An arginine flanked by glutamates is the landmark of this site, a largely helical patch on a bacterial DUF4160 domain-containing protein. The binder is an antibody Fv.

Target, possibly one domain of the protein: MPTLKHFRHCRLTIYPNEHGTPHFHLEFVDGDRCSVAIETLEILIGEVRPARKMTEALAWAGENRELLLEKWEEITR

Starting design: VH: QVQLQQSGPRLVRPSQTLSLTCAISGDSYSIYLYWLSWIRQSPSRGLEWLGRTLLVSVGFNDYAVSVKSRITVNPDTSRNQFTLQLNSVTPEDTALYYCARFFIPKRAFDIWGQGTLVTVSS VL: QSALTQPASVSGSPGQSITISCTGTSSDVGGYNRVSWYQQHPDKAPKVLLYENKKLGSGVSSRFSGSKSGNTASLTISGLQAEDQADYHCSSRFPDDYAVFGGGTKLTVL

Folding the sequences together gives this model.
């Protein structure tokens, strides 16, 4: 389970055996979870409330989009 | 329609602090996908990025190397605003100041405020 | 002065194509696809034209196009029109600054 980054309130993970749009998962300490498209930073599946708790993770993902795409290709081969 | 509306004094004396406010109105998308930034423009320097913040309860700030010793950018989540404070100004800080939002997915400043011409002089 | 180099001015006649260059280094232009371009008419705020080197901003005409070769990004305006007369700015990220701008190019339509 390749967690790529830990944040104060969640962890960011890319799982093996995934298909379709390149994405990562956010799993929050309170049990909320979602998947997020790497290119657009849009939620694909799931719900996170309040949405502002995603801010740290999404800002980091935007700064690291190239790394995340490289890891997607590496992990989902 | 998201709009950025600027306010603040237009004349500041040397050695004082320049303070500007940018208010964000309209909402077609969550504010968590934007870096909220200050950019200034002068004939001698062109457009110059100064700094940025996220509009969250735990502030994240980055500042341009050229001004990092004098600048503070503060979010105000309760008023949906952010501020610029630039300390110890000189006449070389005279410029047209913009706030702008950097849309993280596109890596571009997609919405700009109207601009505030700030003059620093005695 | 400016971290990204643009020509100070360019000119063209209606219907022609013109190209504005933005030259940096591998650290800001050459190694990434993150140059953005802005149009600024007199007394107006800049407006985004292109992002990620070549993608059109919302509502922007396809007469505007972008490319990159080595450490130089380029904005091309085809079918030049009088309303294209404006200042044009490129922008990218540097290692220590999250945005930097070119010096700007004044386009005159003759």
């Amino acid at each position: 389970m390749p967690t790529l980054k830990h944040f104060r309130h969640c962890r960011l993970t890319i799982y093996p055996n995934e298909h379709g749009t390149p994405h990562f998962h956010l799993e929050f300490v309170d049990g909320d979870r979602c998947s997020v498209a790497i290119e657009t930073l849009e939620i694909l599946i799931g719900e996170v409330r309040p949405a502002r708790k995603m801010t740290e993770a999404l800002a980091w993902a935007g700064e690291n989009r190239e790394l995340l795409l490289e890891k997607w290709e590496e992990i989902t081969r | 329609q998201v709009q950025l509306q600027q306010s603040g004094p237009r004349l500041v004396r040397p050695s004082q602090t320049l303070s500007l406010t940018c208010a964000i109105s309209g909402d077609s998308y969550s504010i968590y996908l934007y870096w909220l930034s200050w950019i200034r423009q002068s004939p001698s320097r062109g457009l110059e990025w100064l700094g940025r913040t996220l509009l969250v309860s735990v502030g994240f700030n980055d500042y341009a190397v050229s001004v990092k010793s004098r600048i503070t950018v503060n979010p105000d989540t309760s008023r949906n605003q952010f501020t610029l404070q630039l300390n110890s100004v000189t006449p070389e800080d005279t410029a047209l100041y913009y706030c702008a939002r950097f849309f993280i997915p596109k890596r571009a400043f997609d919405i700009w405020g109207q601009g505030t011409l700030v003059t620093v002089s005695s | 002065q400016s971290a990204l180099t643009q020509p100070a001015s360019v000119s063209g006649s209606p219907g022609q194509s013109i190209t504005i260059s933005c030259t940096g280094t591998s650290s800001d232009v050459g190694g990434y696809n993150r140059v953005s371009w802005y149009q600024q008419h007199p007394d107006k705020a800049p407006k985004v034209l292109l992002y990620e080197n070549k993608k059109l901003g919302s509502g922007v005409s396809s007469r505007f196009s972008g490319s990159k070769s080595g450490n130089t990004a380029s904005l091309t305006i085809s079918g030049l029109q009088a309303e294209d007369q404006a200042d044009y700015h490129c922008s990218s990220r540097f290692p220590d600054d999250y945005a930097v701008f070119g010096g700007g190019t004044k386009l005159t339509v003759l």

All structures and binding outcomes here come from a model, not from measurement. Binder residues carry H: or L: for the heavy or light chain, and target residues have no prefix. Numbering is sequential along each chain, with no antibody scheme.

That arginine, Arg65, begins in a salt bridge with L:Glu52. Nearby, Glu63 pairs with H:Arg52 and L:Arg93, and Glu66 with H:Arg107, while largely nonpolar heavy-chain side chains cover Thr55, Leu58 and Ala59. Each design is built on the current lead, initially the starting design, and compared with it.

## Design 1: H:Leu33, H:Arg52, H:Phe60

Here is the call for H: leucine 33 to tyrosine, H: arginine 52 to glutamine and H: phenylalanine 60 to histidine: predicted binding is sharply down.

The original residues touch Leu58, Glu63 and Glu56, respectively. Neutral glutamine cannot keep the salt bridge to Glu63, a plausible cost, but the variant has no reliable modelled pose and the edits cannot be judged separately.

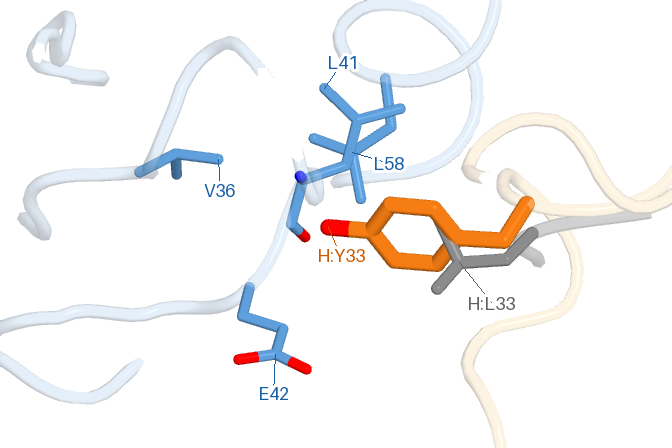
H: leucine 33 to tyrosine, overlaid on the earlier pose, with the old side chain gray, the new one orange and target residues, including Leu41 and Leu58, blue. The close-ups each come from a single predicted structure, whose polar contacts are dashed; the discussion ignores those that don't recur across predictions.

## Design 2: H:Phe60, H:Arg107, L:Gly57

In the variant with H: phenylalanine 60 to methionine, H: arginine 107 to leucine and L: glycine 57 to alanine, predicted recognition of the target is far poorer.

H:Phe60 rests against Glu56, and H:Arg107 reaches both Glu66 and the Gly62 backbone, while L:Gly57 has no lasting contact. The new arrangement is uncertain. Losing the ring, the charge or both could explain the decline.

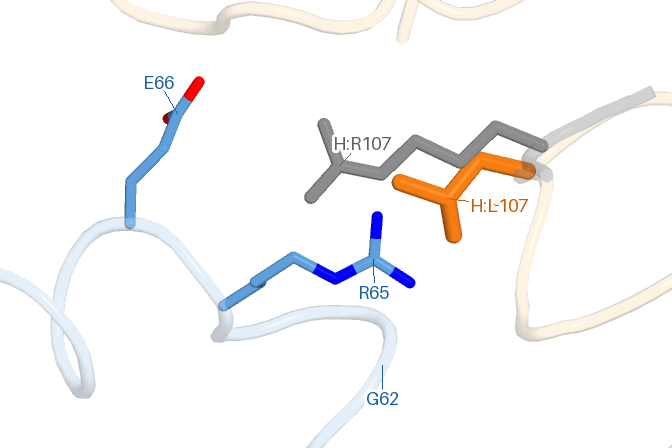
H: arginine 107 to leucine, beside Gly62, Arg65 and Glu66.

## Design 3: H:Trp35, L:Arg93, L:Tyr98

The expected effect of H: tryptophan 35 to valine, L: arginine 93 to phenylalanine and L: tyrosine 98 to arginine on binding: severe impairment.

H:Trp35 covers Ala59, and both light-chain residues meet Glu63. Valine is probably too short to reach Ala59, and the new arginine need not replace the one removed. With no dependable pose, neither explanation can be checked.

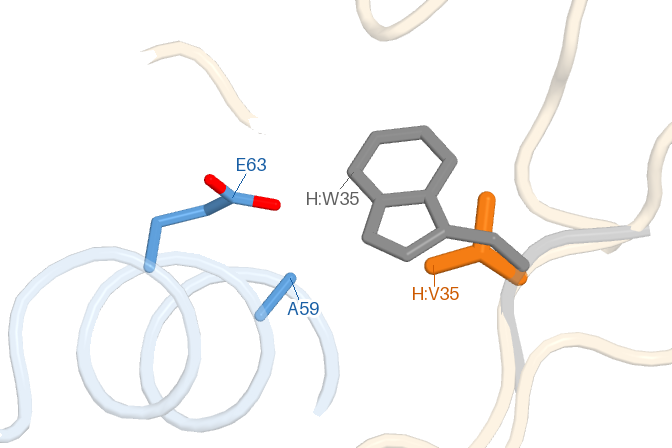
H: tryptophan 35 to valine, overlaid on the earlier pose near Ala59 and Glu63.

## Design 4: L:Arg93

For L: arginine 93 to glycine, the call is that modelled binding falls steeply.

The side chain that pairs with Glu63 disappears, and the model no longer places the antibody with confidence. This lone edit shows that the position matters, although glycine may loosen the loop as well as remove the charge.

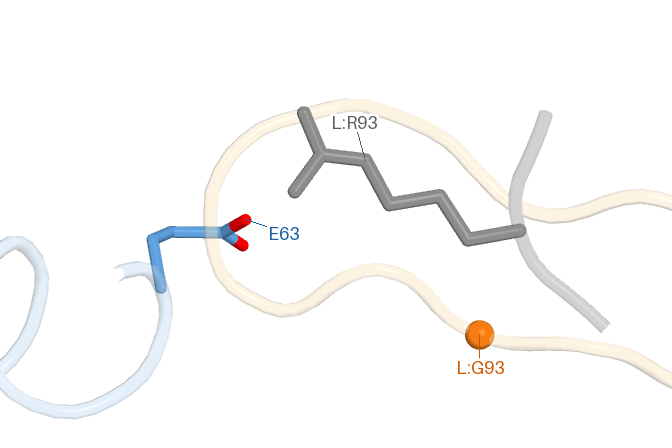
L: arginine 93 to glycine, overlaid on the earlier pose near Glu63.

## Design 5: H:Val56, H:Pro105, H:Arg107

With H: valine 56 to leucine, H: proline 105 to alanine and H: arginine 107 to leucine, computed recognition is poorer.

In the current lead, H:Val56 touches Thr55, H:Pro105 lies against Leu41 with a backbone hydrogen bond to Arg65, and H:Arg107 pairs with Glu66. The variant's contacts are unresolved. Losing the salt bridge may contribute, but a joint result does not rule against each edit. The starting design remains the current lead.

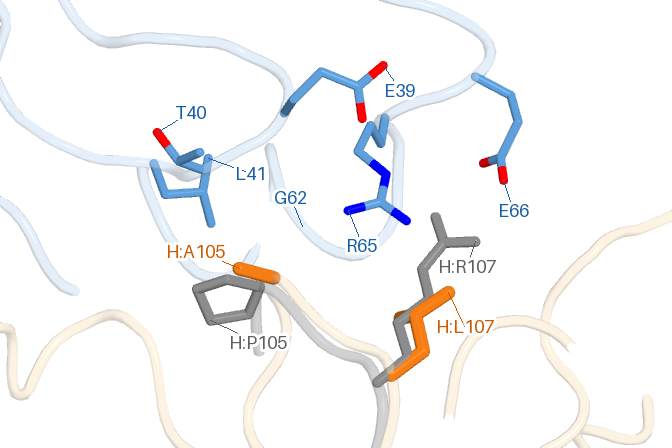
H: proline 105 to alanine and H: arginine 107 to leucine, overlaid on the earlier pose near Leu41, Arg65 and Glu66.

## Design 6: H:Ser57, H:Phe60, H:Ile104

H: serine 57 to valine, H: phenylalanine 60 to tyrosine and H: isoleucine 104 to phenylalanine on this target: a large predicted improvement.

H:Val57 meets Thr55, where serine has no stable contact. H:Tyr60 keeps the packing against Glu56 and adds a hydrogen bond, as suits a hydroxyl beside a carboxylate. H:Phe104 spreads across Thr55, Leu58 and Ala59, whereas isoleucine reaches only Ala59. The unchanged H:Val56 also gains contact with the target's Arg52.

Fuller coverage of the helix probably helps, though no edit can take sole credit. All three carry forward in the current lead.

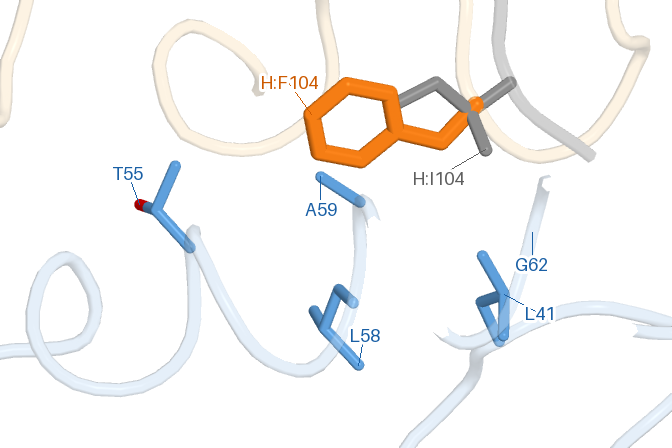
H: isoleucine 104 to phenylalanine, beside Thr55, Leu58 and Ala59.

## Design 7: H:Trp35

Here is the call for H: tryptophan 35 to methionine: expected binding is far down.

Methionine is hydrophobic too, yet it yields no trustworthy pose. Ala59 offers only a methyl group, and a broad, rigid ring probably covers such a shallow surface better than a flexible chain does.

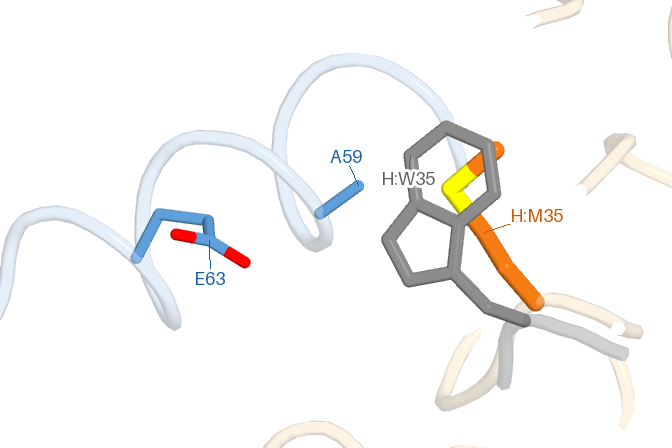
H: tryptophan 35 to methionine, beside Ala59 and Glu63.

## Design 8: H:Val56, H:Tyr60, H:Phe104

In the variant with H: valine 56 to leucine, H: tyrosine 60 to methionine and H: phenylalanine 104 to valine, modelled recognition is much poorer.

The replaced residues line the helix from Arg52 to Ala59. Methionine lacks the hydroxyl offered to Glu56, and valine has much less surface than phenylalanine. Either could hurt, as could the longer leucine, but the new contacts cannot be assigned.

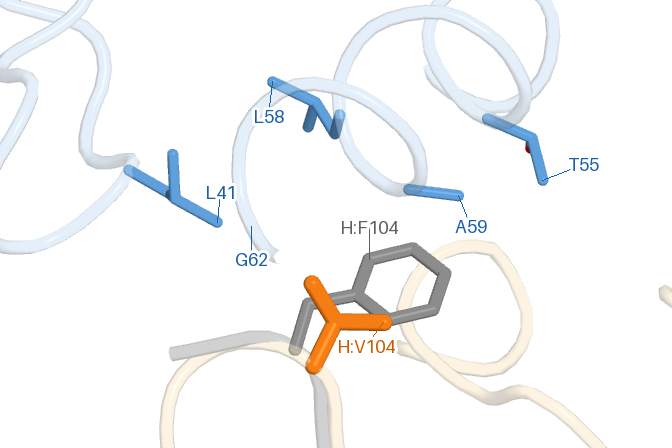
H: phenylalanine 104 to valine, beside Thr55, Leu58 and Ala59.

## Design 9: H:Arg52, H:Leu54, L:Glu52

The forecast for H: arginine 52 to serine, H: leucine 54 to tryptophan and L: glutamate 52 to tyrosine: major impairment of binding.

The edits remove charged partners of Glu63 and Arg65 and put a bulky ring where leucine touches Thr55. No convincing pose emerges, so lost salt bridges and crowding both remain possible causes.

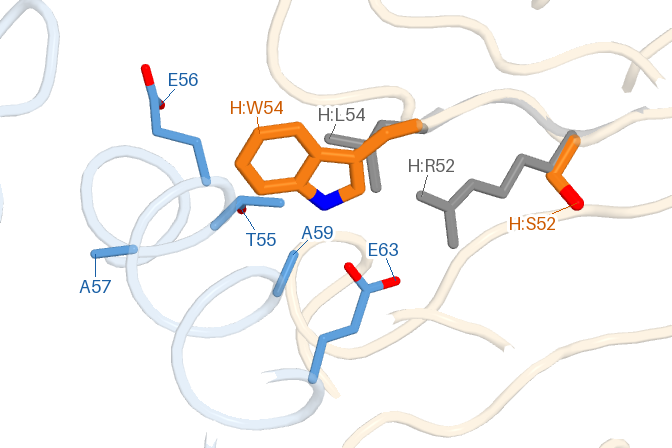
H: leucine 54 to tryptophan and H: arginine 52 to serine, overlaid on the earlier pose near Thr55, Ala59 and Glu63.

## Design 10: H:Pro105

The call for H: proline 105 to alanine is that predicted binding is up.

By this stage, proline makes only its backbone hydrogen bond to Arg65. Alanine keeps that bond and settles against Thr40 and Leu41, perhaps because the backbone is freed from proline's ring. The edit joins the current lead. It also appears in the unsuccessful design 5, where its companions or the earlier background may have hidden its value.

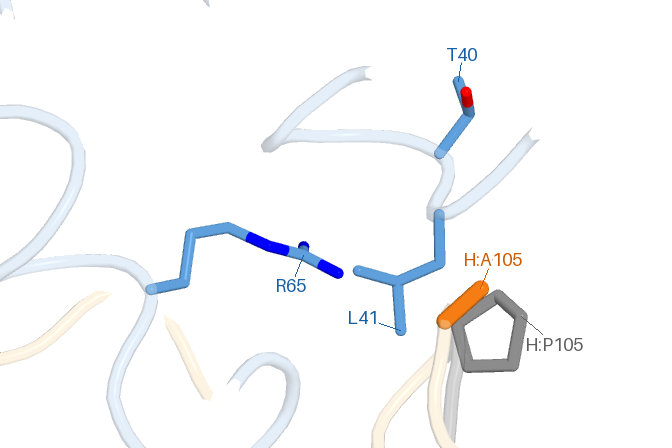
H: proline 105 to alanine, beside Thr40, Leu41 and Arg65.

## Design 11: L:Glu52

In the L: glutamate 52 to arginine variant, recognition is expected to be far poorer.

A salt-bridge partner of Arg65 becomes a like charge, in a region already holding H:Arg107 and L:Lys55. Repulsion is the natural inference, although the model gives no firm structure to confirm it.

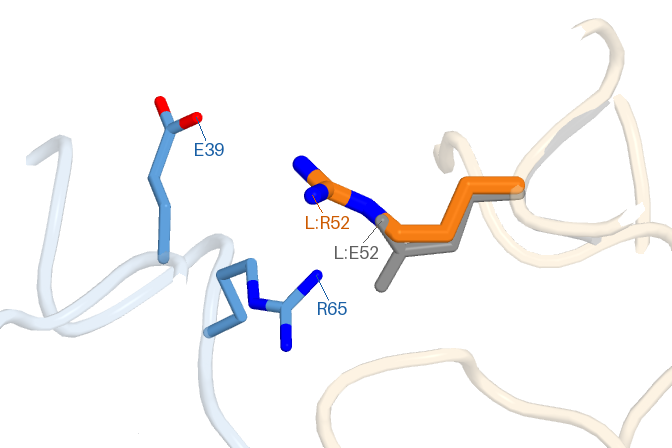
L: glutamate 52 to arginine, overlaid on the earlier pose near Glu39 and Arg65.

## Design 12: H:Phe104

H: phenylalanine 104 to histidine on this target: a large computed impairment.

Histidine still touches Leu58 and Ala59 but loses Thr55, and H:Tyr32 trades its backbone hydrogen bond to Thr55 for simple packing. A ring alone is apparently insufficient. This patch seems to prefer phenylalanine's larger, less polar face.

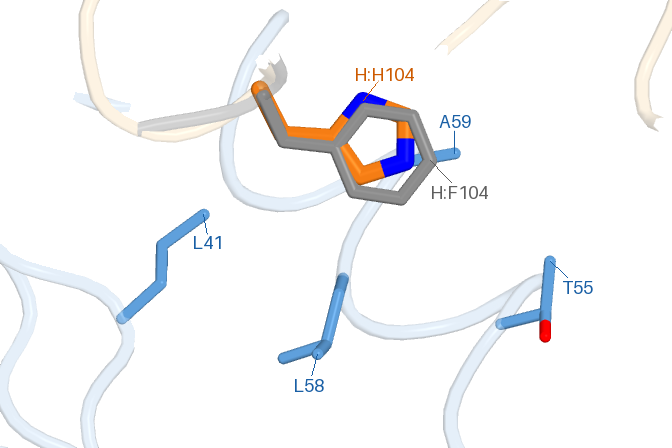
H: phenylalanine 104 to histidine, beside Thr55, Leu58 and Ala59.

## Design 13: H:Arg107

Here is the call for H: arginine 107 to leucine: modelled binding is down.

Leucine rests on Gly62 and removes a positive charge from beside Arg65, but gives up the Glu66 salt bridge. H:Ala105 also loses Leu41, and L:Tyr32 loses Glu66. New contacts from L:Arg34 to Glu63, including a salt bridge, apparently fail to compensate.

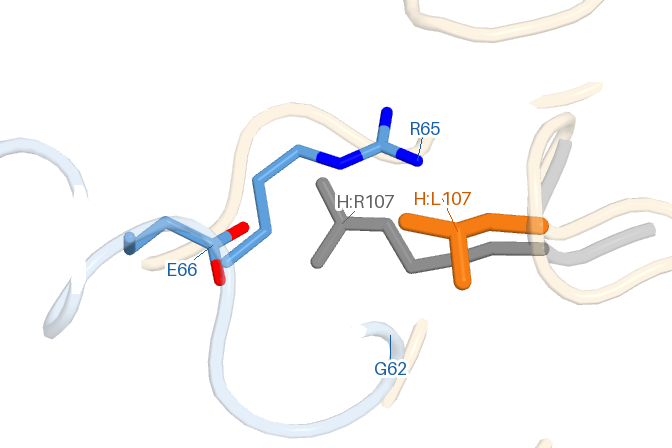
H: arginine 107 to leucine, with Gly62, Arg65 and Glu66.

## Design 14: L:Arg93

With L: arginine 93 to serine, predicted recognition is much poorer.

In the current lead this arginine only grazes Glu63, so direct contacts do not explain so large a loss, and the variant's pose is uncertain. As with glycine, the cost may lie in lost longer-range attraction or weaker support for neighbouring loops.

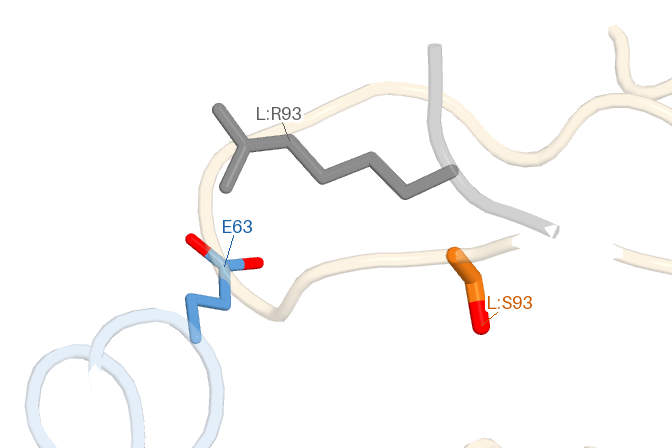
L: arginine 93 to serine, overlaid on the earlier pose near Glu63.

## Design 15: L:Tyr32

The expected effect of L: tyrosine 32 to methionine on binding: heavy impairment.

Tyrosine lies against Glu66 in the current lead, and the methionine variant cannot be placed reliably. The ring may provide a firm surface for the glutamate's carbon chain or help shape its own loop.

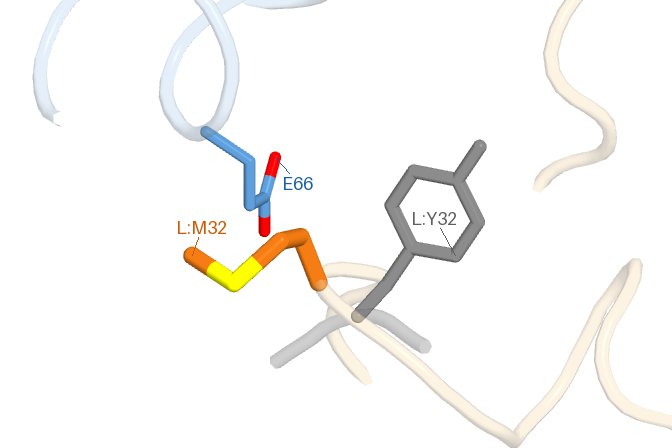
L: tyrosine 32 to methionine, overlaid on the earlier pose near Glu66.

## Design 16: H:Trp35

For H: tryptophan 35 to tyrosine, the call is that computed binding is about flat.

Tyrosine still covers Ala59. The hydrogen bond that tryptophan now makes to Glu63 is lost, as is the contact between H:Ala105 and Thr40. Set beside methionine, this suggests that an aromatic face matters more than that bond. The current lead keeps tryptophan.

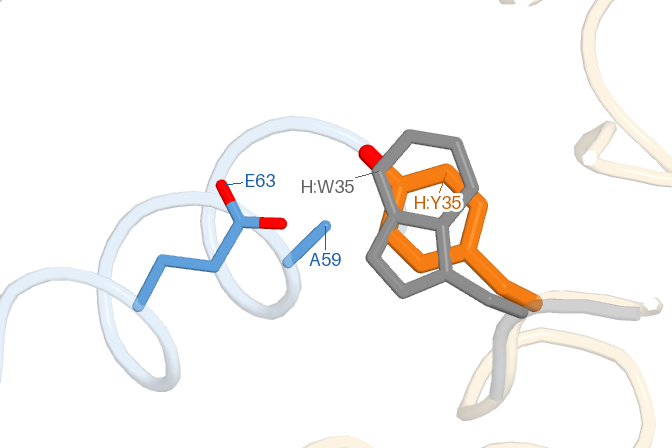
H: tryptophan 35 to tyrosine, beside Ala59 and Glu63.

## Design 17: H:Ala105, L:Tyr32, L:Glu52

In the variant with H: alanine 105 to aspartate, L: tyrosine 32 to asparagine and L: glutamate 52 to aspartate, modelled recognition is far poorer.

The edited positions keep their contacts with Leu41, Arg65 and Glu66, losing only Thr40. However, the pose shifts: H:Val56 leaves the target's Arg52, L:Asn33 loses its backbone hydrogen bond to Glu66, and L:Lys55 moves away from Arg65. A charge beside nonpolar Leu41, a missing ring or a shorter reach to Arg65 could each contribute.

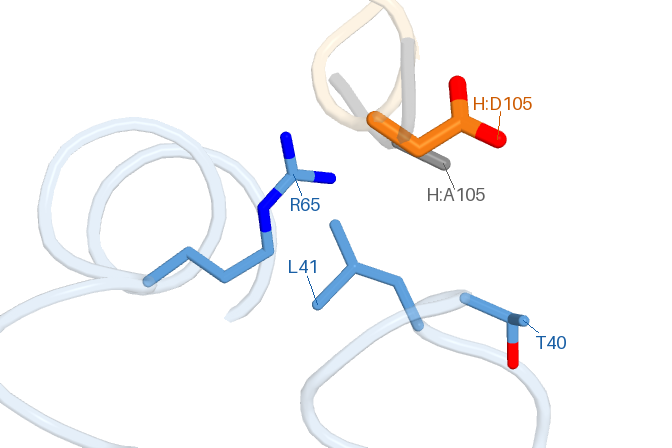
H: alanine 105 to aspartate, beside Thr40, Leu41 and Arg65.

## Design 18: H:Phe103, H:Ala108, L:Arg93

H: phenylalanine 103 to proline, H: alanine 108 to serine and L: arginine 93 to lysine on this target: a predicted improvement.

Neither heavy-chain position holds a lasting target contact before or after, and lysine, still positive, only brushes Glu63 as arginine does. Elsewhere, H:Leu54 gains Ala59, H:Arg107 hydrogen-bonds to the Gly62 backbone, and L:Arg34 forms a salt bridge with Glu63, while L:Tyr32 and L:Asn33 release Glu66. Loop reshaping is a plausible cause, though the edits' shares are unknown. All three are kept.

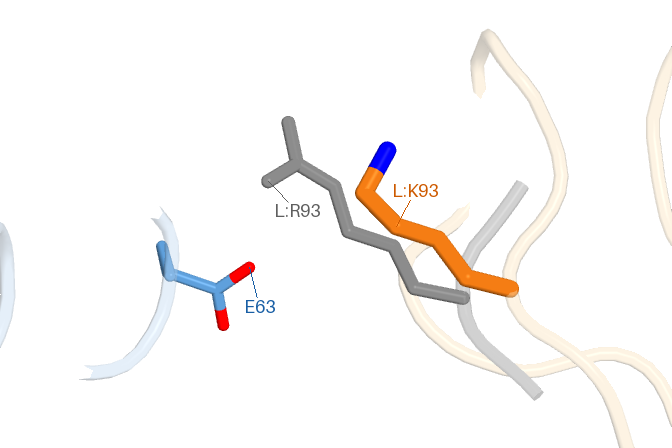
L: arginine 93 to lysine, beside Glu63.

## What the predictions favor

Design 18 is the best overall, with a confidently modelled interface and far better predicted binding than the start. It combines the edits of designs 6, 10 and 18.

Final design: VH: QVQLQQSGPRLVRPSQTLSLTCAISGDSYSIYLYWLSWIRQSPSRGLEWLGRTLLVVVGYNDYAVSVKSRITVNPDTSRNQFTLQLNSVTPEDTALYYCARFPFAKRSFDIWGQGTLVTVSS VL: QSALTQPASVSGSPGQSITISCTGTSSDVGGYNRVSWYQQHPDKAPKVLLYENKKLGSGVSSRFSGSKSGNTASLTISGLQAEDQADYHCSSKFPDDYAVFGGGTKLTVL

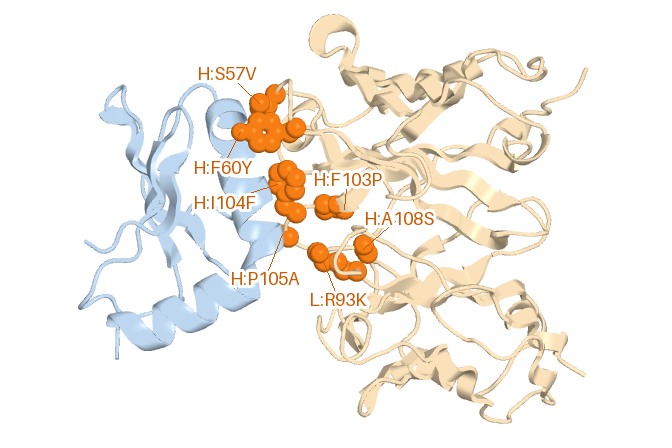
The final complex, with the target pale blue, the binder pale orange and side chains that differ from the start as orange spheres.

The predictions favor broad nonpolar coverage of Thr55, Leu58 and Ala59. The clearest preferences are phenylalanine at H:104 and tryptophan or tyrosine at H:35. H:Tyr32, H:Leu54, H:Val56 and H:Val57 extend the cover, and H:Tyr60 offers Glu56 a hydrogen bond, though none of these is tested alone. Beside Thr40 and Leu41, small, uncharged alanine is preferred at H:105.

Around the target's Arg65, they favor complementary charges: L:Glu52 for the arginine itself, H:Arg52 and L:Arg34 for Glu63, and H:Arg107 for Glu66. A long, positive side chain at L:93 also appears important despite its slight contact.

The predictions argue against reversing the charge at L:52, shrinking L:93 to glycine or serine, and placing leucine at H:107 or histidine at H:104. They also disfavor exchanging the aromatic rings at H:35 or L:32 for flexible methionine.